Researcher: The surface this binder covers is a helix face and the trailing end of the chain, crowded with acidic and basic side chains, with a few greasy ones between. It belongs to the DUF5659 domain-containing protein from Lachnospiraceae.
Target sequence: MVSSNITGKKYDPASVAYIANIKQSYLYLRNNANLLDILYTNTKSGSLVFVFEKNDQLKELYELWNRHELV
The binder is an antibody Fv, numbered sequentially along each chain.
Starting design, and first current lead: VH: EVQLVESGGGLVKPGGSLRLSCAASGFTFSNYSMNWVRQAPGKGLEWVGRIGSKSDGSPTDYAAPVKGRFTISRDDSKNTLYLQMNSLKSEDTAVYYCTTRVGNEEEGRLSDYWGQGTLVTVSS VL: QSVLTQPPSVSGAPGQRVTISCTGSSSKIKPSSLVYWYQQLPGTAPKLIIYGNANRPSGVPDRFSASKSGPSASLAITGLQAEDEADYYCQSGGKKNYKGYVFGTGTKVTVL

The two are predicted to dock like this:
Amino acid sequence: MVSSNITGKKYDPASVAYIANIKQSYLYLRNNANLLDILYTNTKSGSLVFVFEKNDQLKELYELWNRHELV
Amino acid sequence: EVQLVESGGGLVKPGGSLRLSCAASGFTFSNYSMNWVRQAPGKGLEWVGRIGSKSDGSPTDYAAPVKGRFTISRDDSKNTLYLQMNSLKSEDTAVYYCTTRVGNEEEGRLSDYWGQGTLVTVSS
Amino acid sequence: QSVLTQPPSVSGAPGQRVTISCTGSSSKIKPSSLVYWYQQLPGTAPKLIIYGNANRPSGVPDRFSASKSGPSASLAITGLQAEDEADYYCQSGGKKNYKGYVFGTGTKVTVL
């Protein structure tokens, strides 16, 4: 279990979805996905990673995103 | 203005085959998933299947009653969706619609578009 | 049976409010997390009036509203008008990774 300094929420880092795509993350948030954390990666370019709870809602949002139907 | 126009419906005997077309215009056809939905006379709506966008490799998914008998394809150079129906049964009698959902990023809203439908009658 | 259950019909006088429920027909058949609603006027193709549980496409008047509470979804029409007389269908994602559409049984709205 880790605690987020961004959201104050606790989560298991092995049981979540990590989303680096900013548009996908925005659309997930617009559709009430449960945001658990935001990480700054120390990779070559540096980027934000949005951490979401894996649940049935997120699975459906993922399918809609893949079909280009998520708004 | 988005338009979807189905064609190719008609009367066919059980065991026969029929190919439906859906001509699309007014949007970038290759970017969107396309669905077939049917409605038996006096009955409710039933999803038949979907084909995904060109960039996703055009994956197909089918409802169980038609899997193995129906094939969805698309020709993005002609902005046309197809439904090949084989081994037709009387329970396939319906109006067949092509339909898609289109997002409007400026408004953050979704709209849908449907054709007028084409009637397929499977009768001996 | 893999369908969502709706009442077969509802009716109201002009100006009244009607509601249409959309529920599972068994423990394995329930609305998914996101529910859509369609209006089908006589002799026409369906038209999306609600998406993502409660959102309206452009051009759909705000007298159409919807909500979802757990396994139940509901469409409400307030200020009922003669042109609202139509068939209404709910729709949710299919069981296999939400790839298919599962439609409700349909509800005929009659304006008295």
């Amino acid at each position: 279990m880790v605690s987020s300094n961004i959201t104050g929420k606790k989560y298991d880092p092995a049981s979540v979805a990590y989303i680096a795509n900013i548009k996908q993350s925005y659309l997930y948030l617009r559709n009430n996905a449960n945001l658990l954390d935001i990480l700054y990666t120390n990779t070559k370019s540096g980027s934000l990673v949005f951490v979401f709870e894996k649940n049935d809602q997120l699975k459906e949002l993922y399918e809609l995103w893949n079909r280009h139907e998520l708004v | 203005e988005v338009q979807l126009v189905e064609s190719g419906g008609g009367l066919v005997k059980p065991g026969g085959s029929l190919r439906l077309s859906c001509a699309a215009s007014g949007f970038t056809f290759s970017n969107y998933s396309m669905n077939w939905v049917r409605q038996a006379p006096g009955k409710g709506l039933e999803w038949v299947g979907r084909i995904g966008s060109k960039s996703d490799g055009s994956p197909t998914d089918y409802a169980a009653p038609v899997k193995g008998r129906f094939t969805i394809s698309r020709d993005d150079s002609k902005n046309t969706l197809y439904l090949q129906m084989n081994s037709l049964k009387s329970e396939d009698t319906a109006v067949y619609y092509c339909t898609t959902r289109v997002g409007n990023e400026e408004e953050g809203r979704l709209s849908d578009y449907w054709g007028q439908g084409t009637l397929v009658t499977v009768s001996s | 049976q893999s369908v969502l259950t709706q009442p077969p019909s509802v009716s109201g006088a002009p100006g009244q409010r009607v509601t249409i429920s959309c529920t599972g027909s068994s423990s394995k058949i329930k609305p998914s997390s996101l529910v859509y609603w369609y209006q089908q006027l006589p002799g026409t193709a369906p038209k999306l009036i609600i998406y993502g549980n409660a959102n309206r496409p452009s051009g759909v008047p705000d007298r159409f509203s919807a909500s979802k509470s757990g396994p139940s979804a509901s469409l409400a029409i307030t200020g009922l008008q003669a042109e609202d007389e139509a068939d209404y269908y709910c729709q949710s994602g299919g069981k296999k990774n939400y790839k298919g559409y599962v439609f409700g049984t349909g509800t005929k709205v009659t304006v008295l």

Modeller: A structure prediction model produced every structure and binding outcome discussed here; nothing was measured. In the starting model, the light chain sits mainly over target residues Gln57 to Glu63, while the heavy chain reaches Lys23, Arg30 and the stretch from Arg67 to Val71.

Researcher: Round one is heavy-chain serine 33 to arginine, in CDR-H1. The serine only grazes target Arg67 and Glu69. Does the mutation affect how the binder binds?

Modeller: It seems to: predicted binding weakens greatly, and the current lead stays. The arginine has no reliable placement. A likely problem is a second positive charge near Arg67.

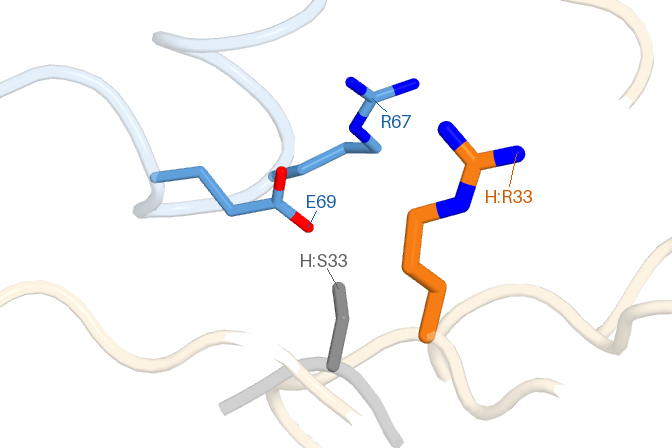
Heavy-chain serine 33 to arginine near target Arg67 and Glu69, with the old side chain gray, the new one orange and target residues blue. Dashes in these pictures mark polar contacts in a single prediction; the text follows the consensus of the predictions, so the two can differ.

Researcher: Round two pairs two CDR-L1 mutations, light-chain serine 32 to leucine and leucine 34 to aspartate. Ser32 hydrogen-bonds to target Glu60; Leu34 packs on Glu60 and Leu61 and gives Glu60 a backbone hydrogen bond. Does the binder attach better than before?

Modeller: No, it is predicted to attach far less well, so the lead is unchanged. Neither new side chain is placed with confidence. Leucine cannot replace serine's hydrogen bond, and aspartate probably suits neither Glu60 nor Leu61, but the pair can't be separated.

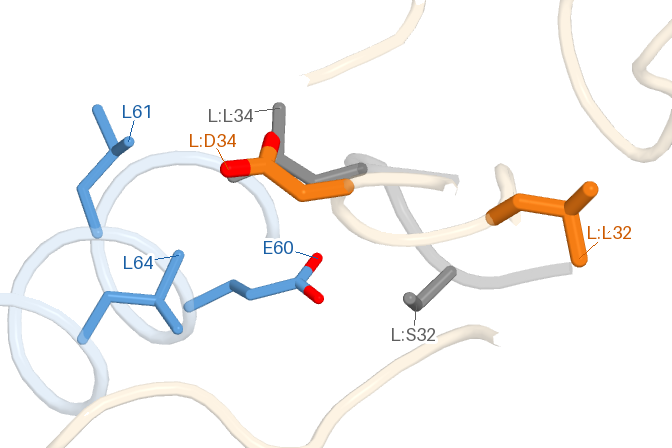
Light-chain serine 32 to leucine and leucine 34 to aspartate, laid onto the earlier pose beside target Glu60, Leu61 and Leu64.

Researcher: Round three combines heavy-chain glutamate 105 to leucine, in CDR-H3, with light-chain tyrosine 36 to arginine, in CDR-L1. Glu105 forms a salt bridge with target Lys23; Tyr36 has only a marginal contact with Leu64. Does this raise, lower or preserve binding?

Modeller: It lowers predicted binding, by a large margin, and the lead stands. The model is unsure where both new side chains go. Leucine cannot pair with Lys23's charge, which may be part of the cost; the arginine's share is unknown.

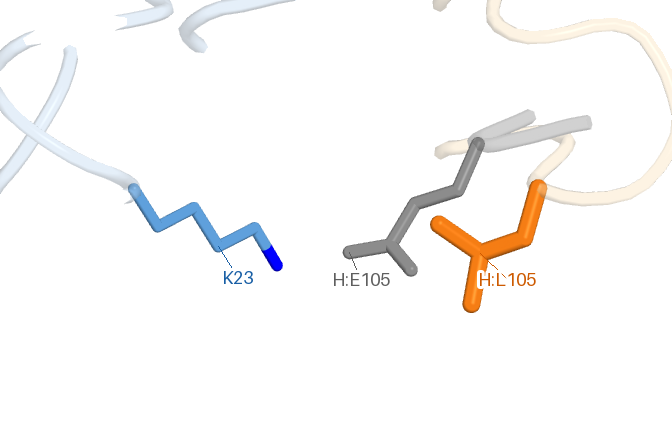
Heavy-chain glutamate 105 to leucine, laid onto the earlier pose beside target Lys23.

Researcher: Round four is light-chain serine 32 to aspartate with asparagine 97 to leucine, in CDR-L3. Ser32 hydrogen-bonds to target Glu60, and Asn97 lightly touches Glu63. Gain, loss or no change?

Modeller: A predicted loss, so the lead is kept. The new contacts are unresolved. Aspartate would put a negative charge near Glu60, a plausible penalty, though leucine 97 may contribute too.

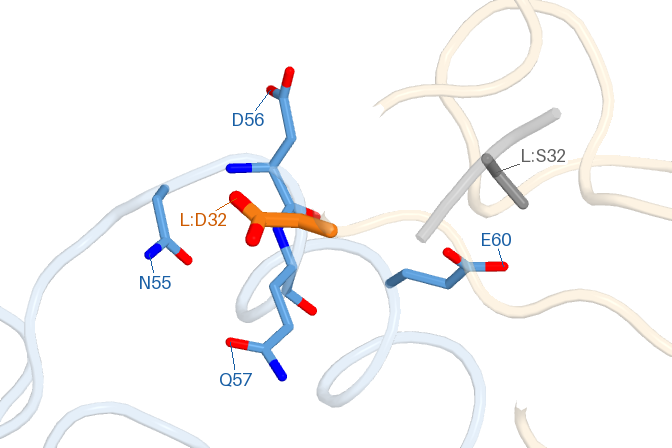
Light-chain serine 32 to aspartate, laid onto the earlier pose near target Asn55, Asp56, Gln57 and Glu60.

Researcher: Round five takes light-chain leucine 34 to alanine, alone. The leucine packs on target Glu60 and Leu61, with its backbone hydrogen-bonded to Glu60. Does that affect binding?

Modeller: It seems to: binding is expected to weaken greatly, and the lead remains. Alanine's contacts can't be read reliably, but it is much smaller, so it probably leaves greasy surface uncovered.

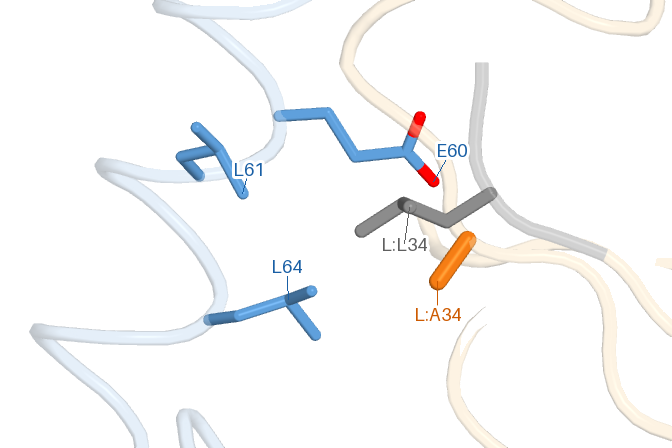
Light-chain leucine 34 to alanine, laid onto the earlier pose beside target Glu60, Leu61 and Leu64.

Researcher: Round six is light-chain tyrosine 98 to aspartate, in CDR-L3. Tyr98 packs on target Lys59, Glu60 and Glu63, and its backbone hydrogen-bonds to Arg67. Is attachment better afterwards?

Modeller: No, the prediction is weaker attachment, and the lead holds. The aspartate's position is uncertain. It gives up the aromatic ring and brings a negative charge towards two glutamates, which probably hurts.

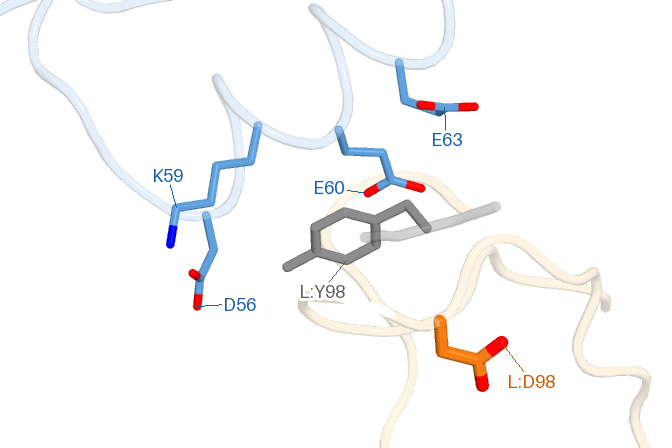
Light-chain tyrosine 98 to aspartate, laid onto the earlier pose among target Asp56, Lys59, Glu60 and Glu63.

Researcher: Round seven makes light-chain tyrosine 98 threonine and tyrosine 101, also in CDR-L3, histidine. Tyr98 has the contacts just described; Tyr101 skims target Arg67 and Glu69. Does binding rise, fall or hold?

Modeller: It falls in the prediction, leaving the lead in place. Neither replacement settles convincingly. Threonine is small and has no ring to cover what Tyr98 covers, a possible reason, but histidine 101 changes at the same time.

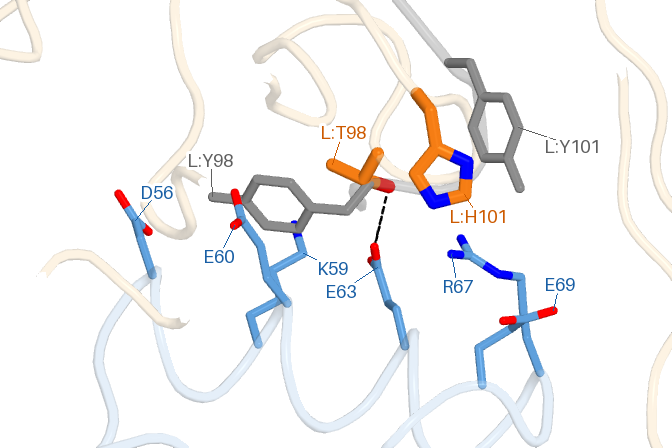
Light-chain tyrosine 98 to threonine and tyrosine 101 to histidine near target Asp56, Lys59, Glu60, Glu63, Arg67 and Glu69.

Researcher: Round eight tries light-chain tyrosine 98 to lysine, replacing the same packing on Lys59, Glu60 and Glu63. Gain, loss or no change?

Modeller: Loss, according to the model, with no change of lead. Lysine might be expected to pair with the glutamates, but no dependable contact emerges. Its charge apparently doesn't make up for the lost aromatic ring.

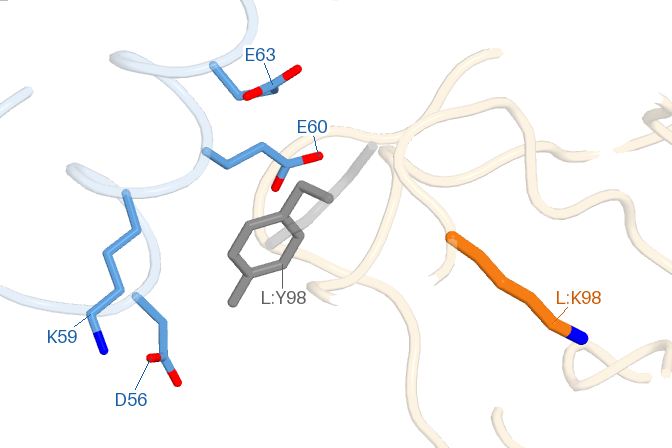
Light-chain tyrosine 98 to lysine, laid onto the earlier pose among target Asp56, Lys59, Glu60 and Glu63.

Researcher: Round nine is heavy-chain arginine 50 to glutamine, in CDR-H2. Arg50 packs on target Arg67 despite their like charges. Does removing the charge affect binding?

Modeller: It seems to: predicted binding weakens, and the lead stays. Glutamine's contacts are unclear. It is shorter than arginine, so it may cover Arg67 less well; relieving the like charge doesn't bring a net benefit.

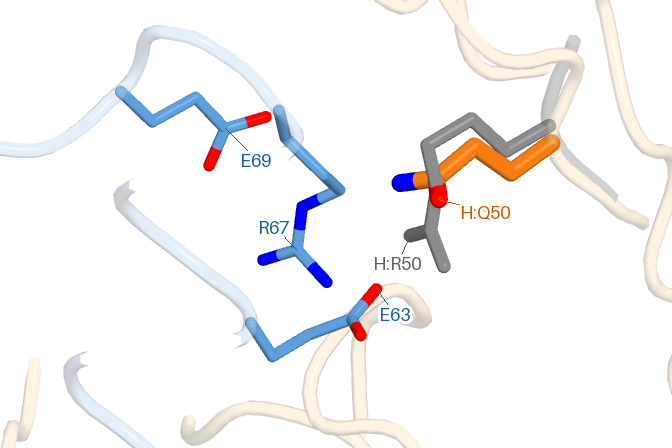
Heavy-chain arginine 50 to glutamine, laid onto the earlier pose near target Glu63, Arg67 and Glu69.

Researcher: Round ten is light-chain tyrosine 98 to asparagine, at the spot covering Lys59, Glu60 and Glu63. Does the binder attach better with this neutral, polar side chain?

Modeller: No, less well by prediction, so the lead is retained. Asparagine finds no trustworthy placement. Being small and non-aromatic, it probably can't supply tyrosine's packing.

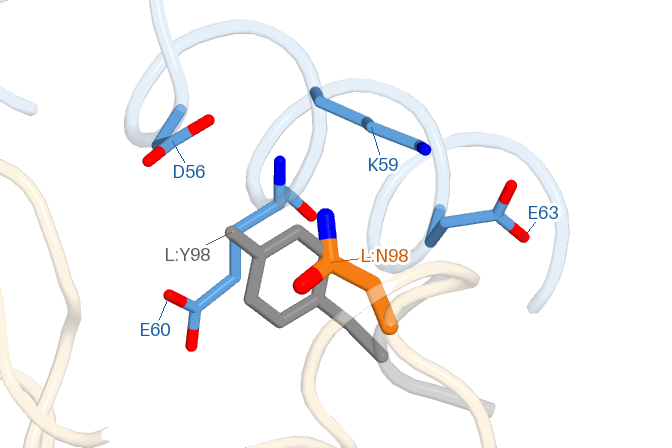
Light-chain tyrosine 98 to asparagine near target Asp56, Lys59, Glu60 and Glu63.

Researcher: Round eleven returns to heavy-chain serine 33, now to tryptophan. The serine still only grazes target Arg67 and Glu69. Does this raise, lower or preserve binding?

Modeller: It roughly preserves predicted binding, so the lead isn't replaced. Trp33 packs on Arg67. Elsewhere, heavy-chain Glu105 also packs on Lys23, and light-chain Tyr101 hydrogen-bonds to Glu69. The contacts don't explain why these additions bring no advantage.

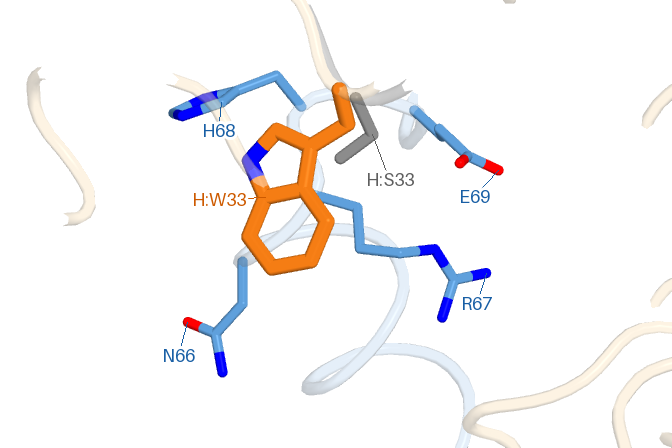
Heavy-chain serine 33 to tryptophan near target Asn66, Arg67, His68 and Glu69.

Researcher: Round twelve is heavy-chain glycine 52 to tyrosine, in CDR-H2. The glycine has no steady contact with the target. Gain, loss or no change?

Modeller: A predicted gain: this becomes the current lead, and Tyr52 is carried forward. It hydrogen-bonds to Glu63 and packs on Glu63 and Arg67. Heavy-chain Arg50 gains a salt bridge with Glu63, although heavy-chain Asp61 brings a like charge near it and light-chain Ser33 loses its packing on Gln57. The aromatic side chain probably helps by filling space the glycine left empty.

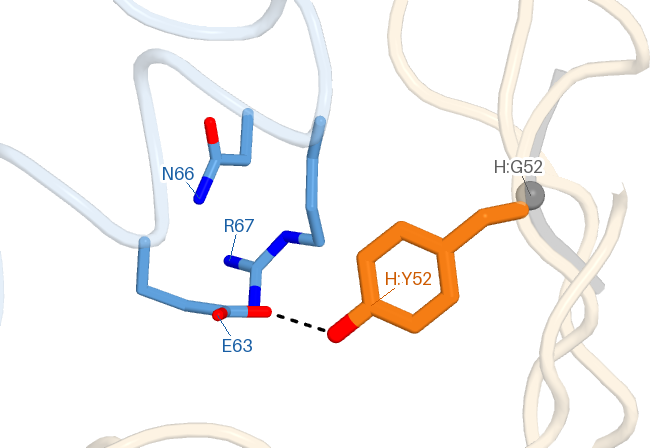
Heavy-chain glycine 52 to tyrosine near target Glu63, Asn66 and Arg67.

Researcher: Round thirteen, on that lead, is light-chain leucine 34 to phenylalanine. Leu34 now packs on target Glu60 and keeps its backbone hydrogen bond there. Does the mutation affect binding?

Modeller: It seems to: predicted binding improves, and Phe34 joins Tyr52 in the new lead. Phe34 packs on Asn31, Gln57, Glu60, Leu61 and Leu64 and keeps the backbone bond. Light-chain Ser33 packs on Gln57 again, and Tyr98 hydrogen-bonds to Asp56. A larger greasy side chain likely suits the two leucines.

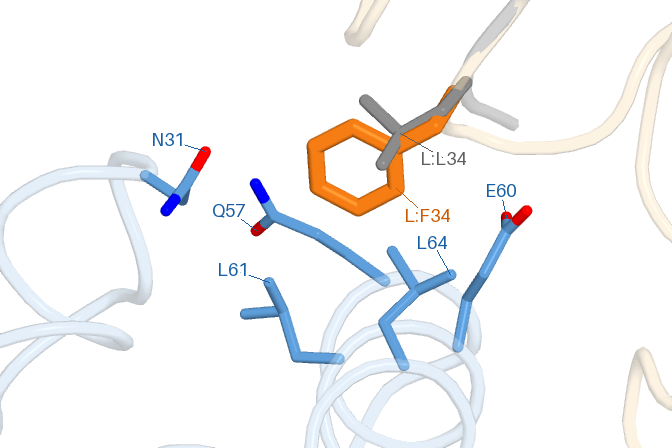
Light-chain leucine 34 to phenylalanine among target Asn31, Gln57, Glu60, Leu61 and Leu64.

Researcher: Round fourteen changes light-chain serine 33 to lysine and phenylalanine 34 to glutamine. Ser33 packs on target Gln57, its side chain hydrogen-bonds to that residue's backbone, and its own backbone bonds to Glu60. Phe34 has the contacts you just gave. Is attachment better?

Modeller: No, far worse in the prediction, and the lead is unchanged. Lys33 only brushes Glu60. Gln34 hydrogen-bonds to Asn31 and keeps its backbone bond and packing at Glu60, but loses Leu61 and Leu64. Light-chain Lys30 gains a salt bridge with Asp56. Swapping a greasy ring for a polar chain probably costs something, but the two mutations can't be told apart.

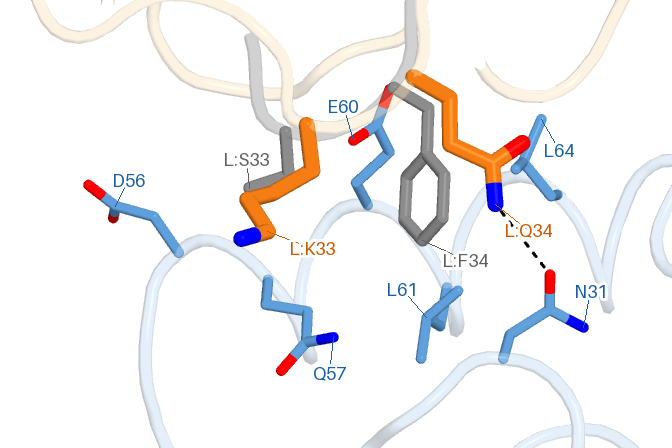
Light-chain phenylalanine 34 to glutamine and serine 33 to lysine near target Asn31, Asp56, Gln57, Glu60, Leu61 and Leu64.

Researcher: Round fifteen joins heavy-chain glycine 103 to alanine, in CDR-H3, with light-chain glycine 93 to serine, in CDR-L3. Gly103 slightly touches target Val71, and Gly93 slightly touches Glu60. Does binding rise, fall or hold?

Modeller: It rises in the prediction, and both mutations enter the current lead. Ser93 hydrogen-bonds to Glu60, while Ala103 makes only faint contact with His68 and Val71. Light-chain Tyr98 and Lys99 gain packing on Glu63, but Arg50 loses its salt bridge there and Phe34 its backbone bond. The serine's new polar contact may help; the pair shares the credit.

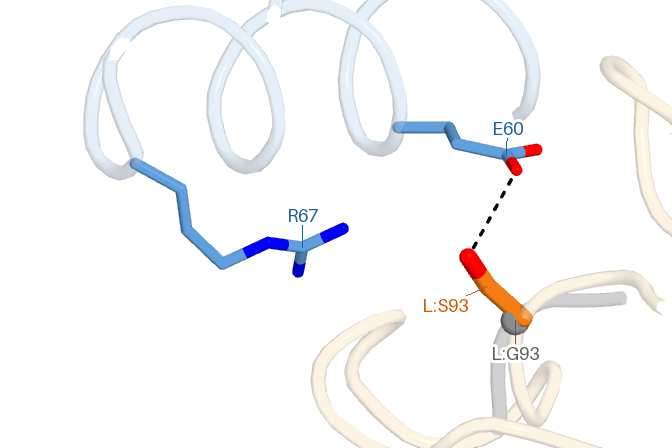
Light-chain glycine 93 to serine near target Glu60 and Arg67.

Researcher: Round sixteen is light-chain tyrosine 98 to valine. In this lead Tyr98 hydrogen-bonds to target Asp56, packs on Asp56, Lys59, Glu60 and Glu63, and bonds to Arg67 through its backbone. Gain, loss or no change?

Modeller: Loss, by prediction, so the lead remains. Val98 packs only on Lys59 and Glu63, and neighbouring Lys99 loses its salt bridge with Glu63. Valine is greasy but small and ringless, which probably limits its coverage.

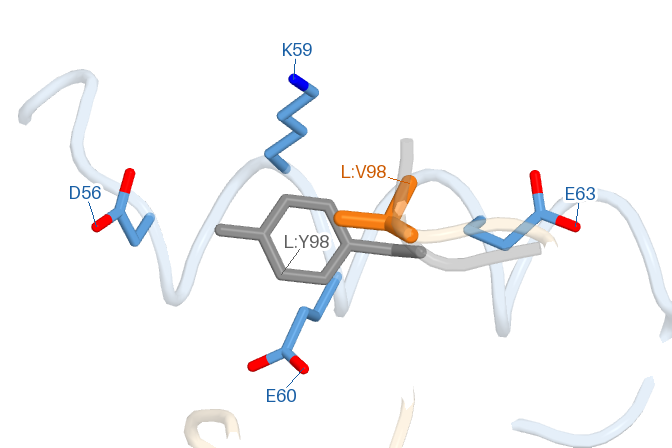
Light-chain tyrosine 98 to valine among target Asp56, Lys59, Glu60 and Glu63.

Researcher: Round seventeen is light-chain tyrosine 101 to glutamate. The tyrosine makes slight contact with target Arg67 and Glu69. Does a negative charge there affect binding?

Modeller: It seems to: binding is predicted to weaken, and the lead holds. Glu101 does form a salt bridge with Arg67, and heavy-chain Tyr52 packs on Glu63. But Asp61 again brings a like charge near Glu63, Tyr98 loses its packing there and its backbone bond to Arg67, and Lys99 loses its packing on Glu63. Those losses may outweigh the new charge pair.

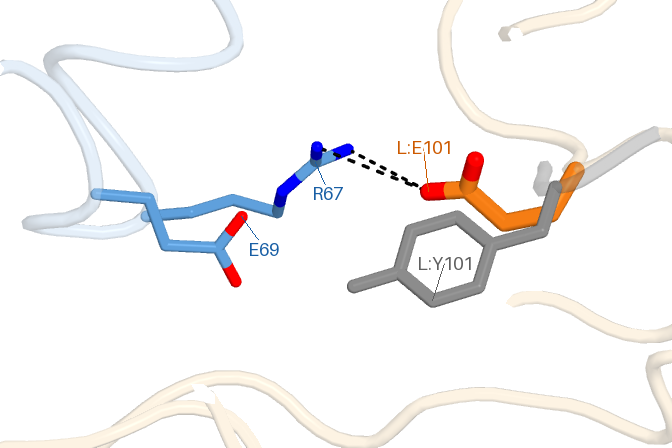
Light-chain tyrosine 101 to glutamate near target Arg67 and Glu69.

Researcher: Round eighteen is light-chain tyrosine 98 to phenylalanine, which keeps the ring but drops the hydroxyl. The tyrosine's contacts are those listed for valine. Does the binder attach better?

Modeller: No, about as before in the prediction, so the lead isn't replaced. Phe98 packs on Asp56, Lys59 and Glu60, without tyrosine's hydrogen bonds or its contact with Glu63; Ser93 adds packing on Glu60. The ring probably matters more here than the hydroxyl.

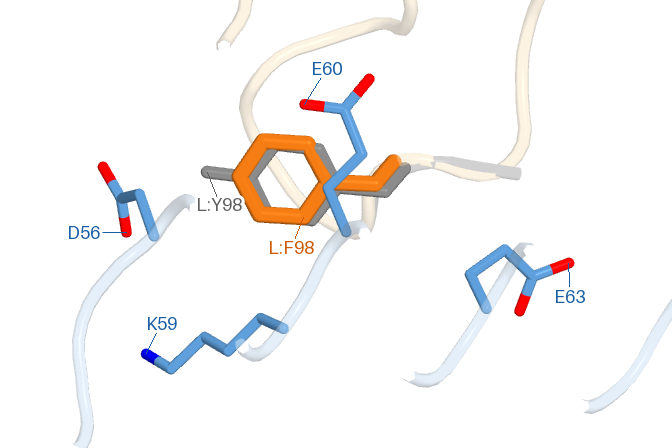
Light-chain tyrosine 98 to phenylalanine among target Asp56, Lys59, Glu60 and Glu63.

Researcher: Which design comes out on top, and what does this target want from a binder?

Modeller: The best is the lead from round fifteen, carrying heavy-chain Tyr52 and Ala103 and light-chain Phe34 and Ser93. It is predicted to bind far better than the start, with moderate confidence in its interface.
Best design: VH: EVQLVESGGGLVKPGGSLRLSCAASGFTFSNYSMNWVRQAPGKGLEWVGRIYSKSDGSPTDYAAPVKGRFTISRDDSKNTLYLQMNSLKSEDTAVYYCTTRVANEEEGRLSDYWGQGTLVTVSS VL: QSVLTQPPSVSGAPGQRVTISCTGSSSKIKPSSFVYWYQQLPGTAPKLIIYGNANRPSGVPDRFSASKSGPSASLAITGLQAEDEADYYCQSSGKKNYKGYVFGTGTKVTVL

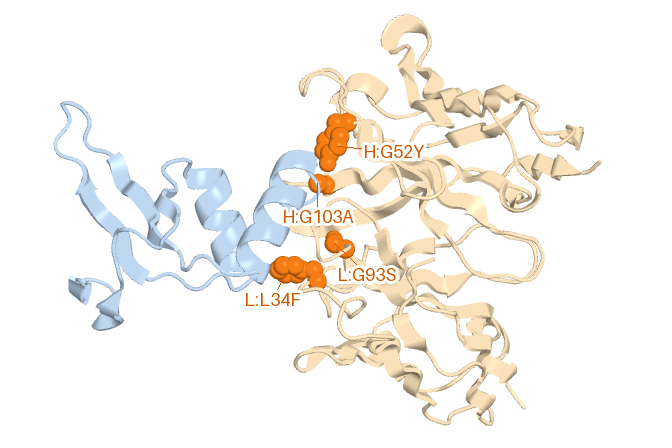
The whole best complex, with the target pale blue, the binder pale orange and side chains that differ from the start shown as orange spheres.

Modeller: The predictions favor a large greasy side chain at light-chain 34, over Leu61 and Leu64: phenylalanine beats leucine, and alanine does badly. Light-chain 98 wants an aromatic ring over Lys59 and Glu60; tyrosine and phenylalanine are about equal, while small or charged replacements all lose, threonine only in a paired test. At heavy-chain 52, tyrosine improves on glycine beside Glu63 and Arg67. Heavy-chain 50 favors arginine over glutamine, but heavy-chain 33 should avoid arginine; tryptophan there is merely neutral.

Keeping light-chain Ser32 near Glu60 and heavy-chain Glu105 opposite Lys23 looks sensible, though both were changed only alongside other residues. Serine at light-chain 93 is promising, with the same doubt. Finally, a new salt bridge is no guarantee: glutamate at light-chain 101 gains one with Arg67 and is still predicted to bind less well.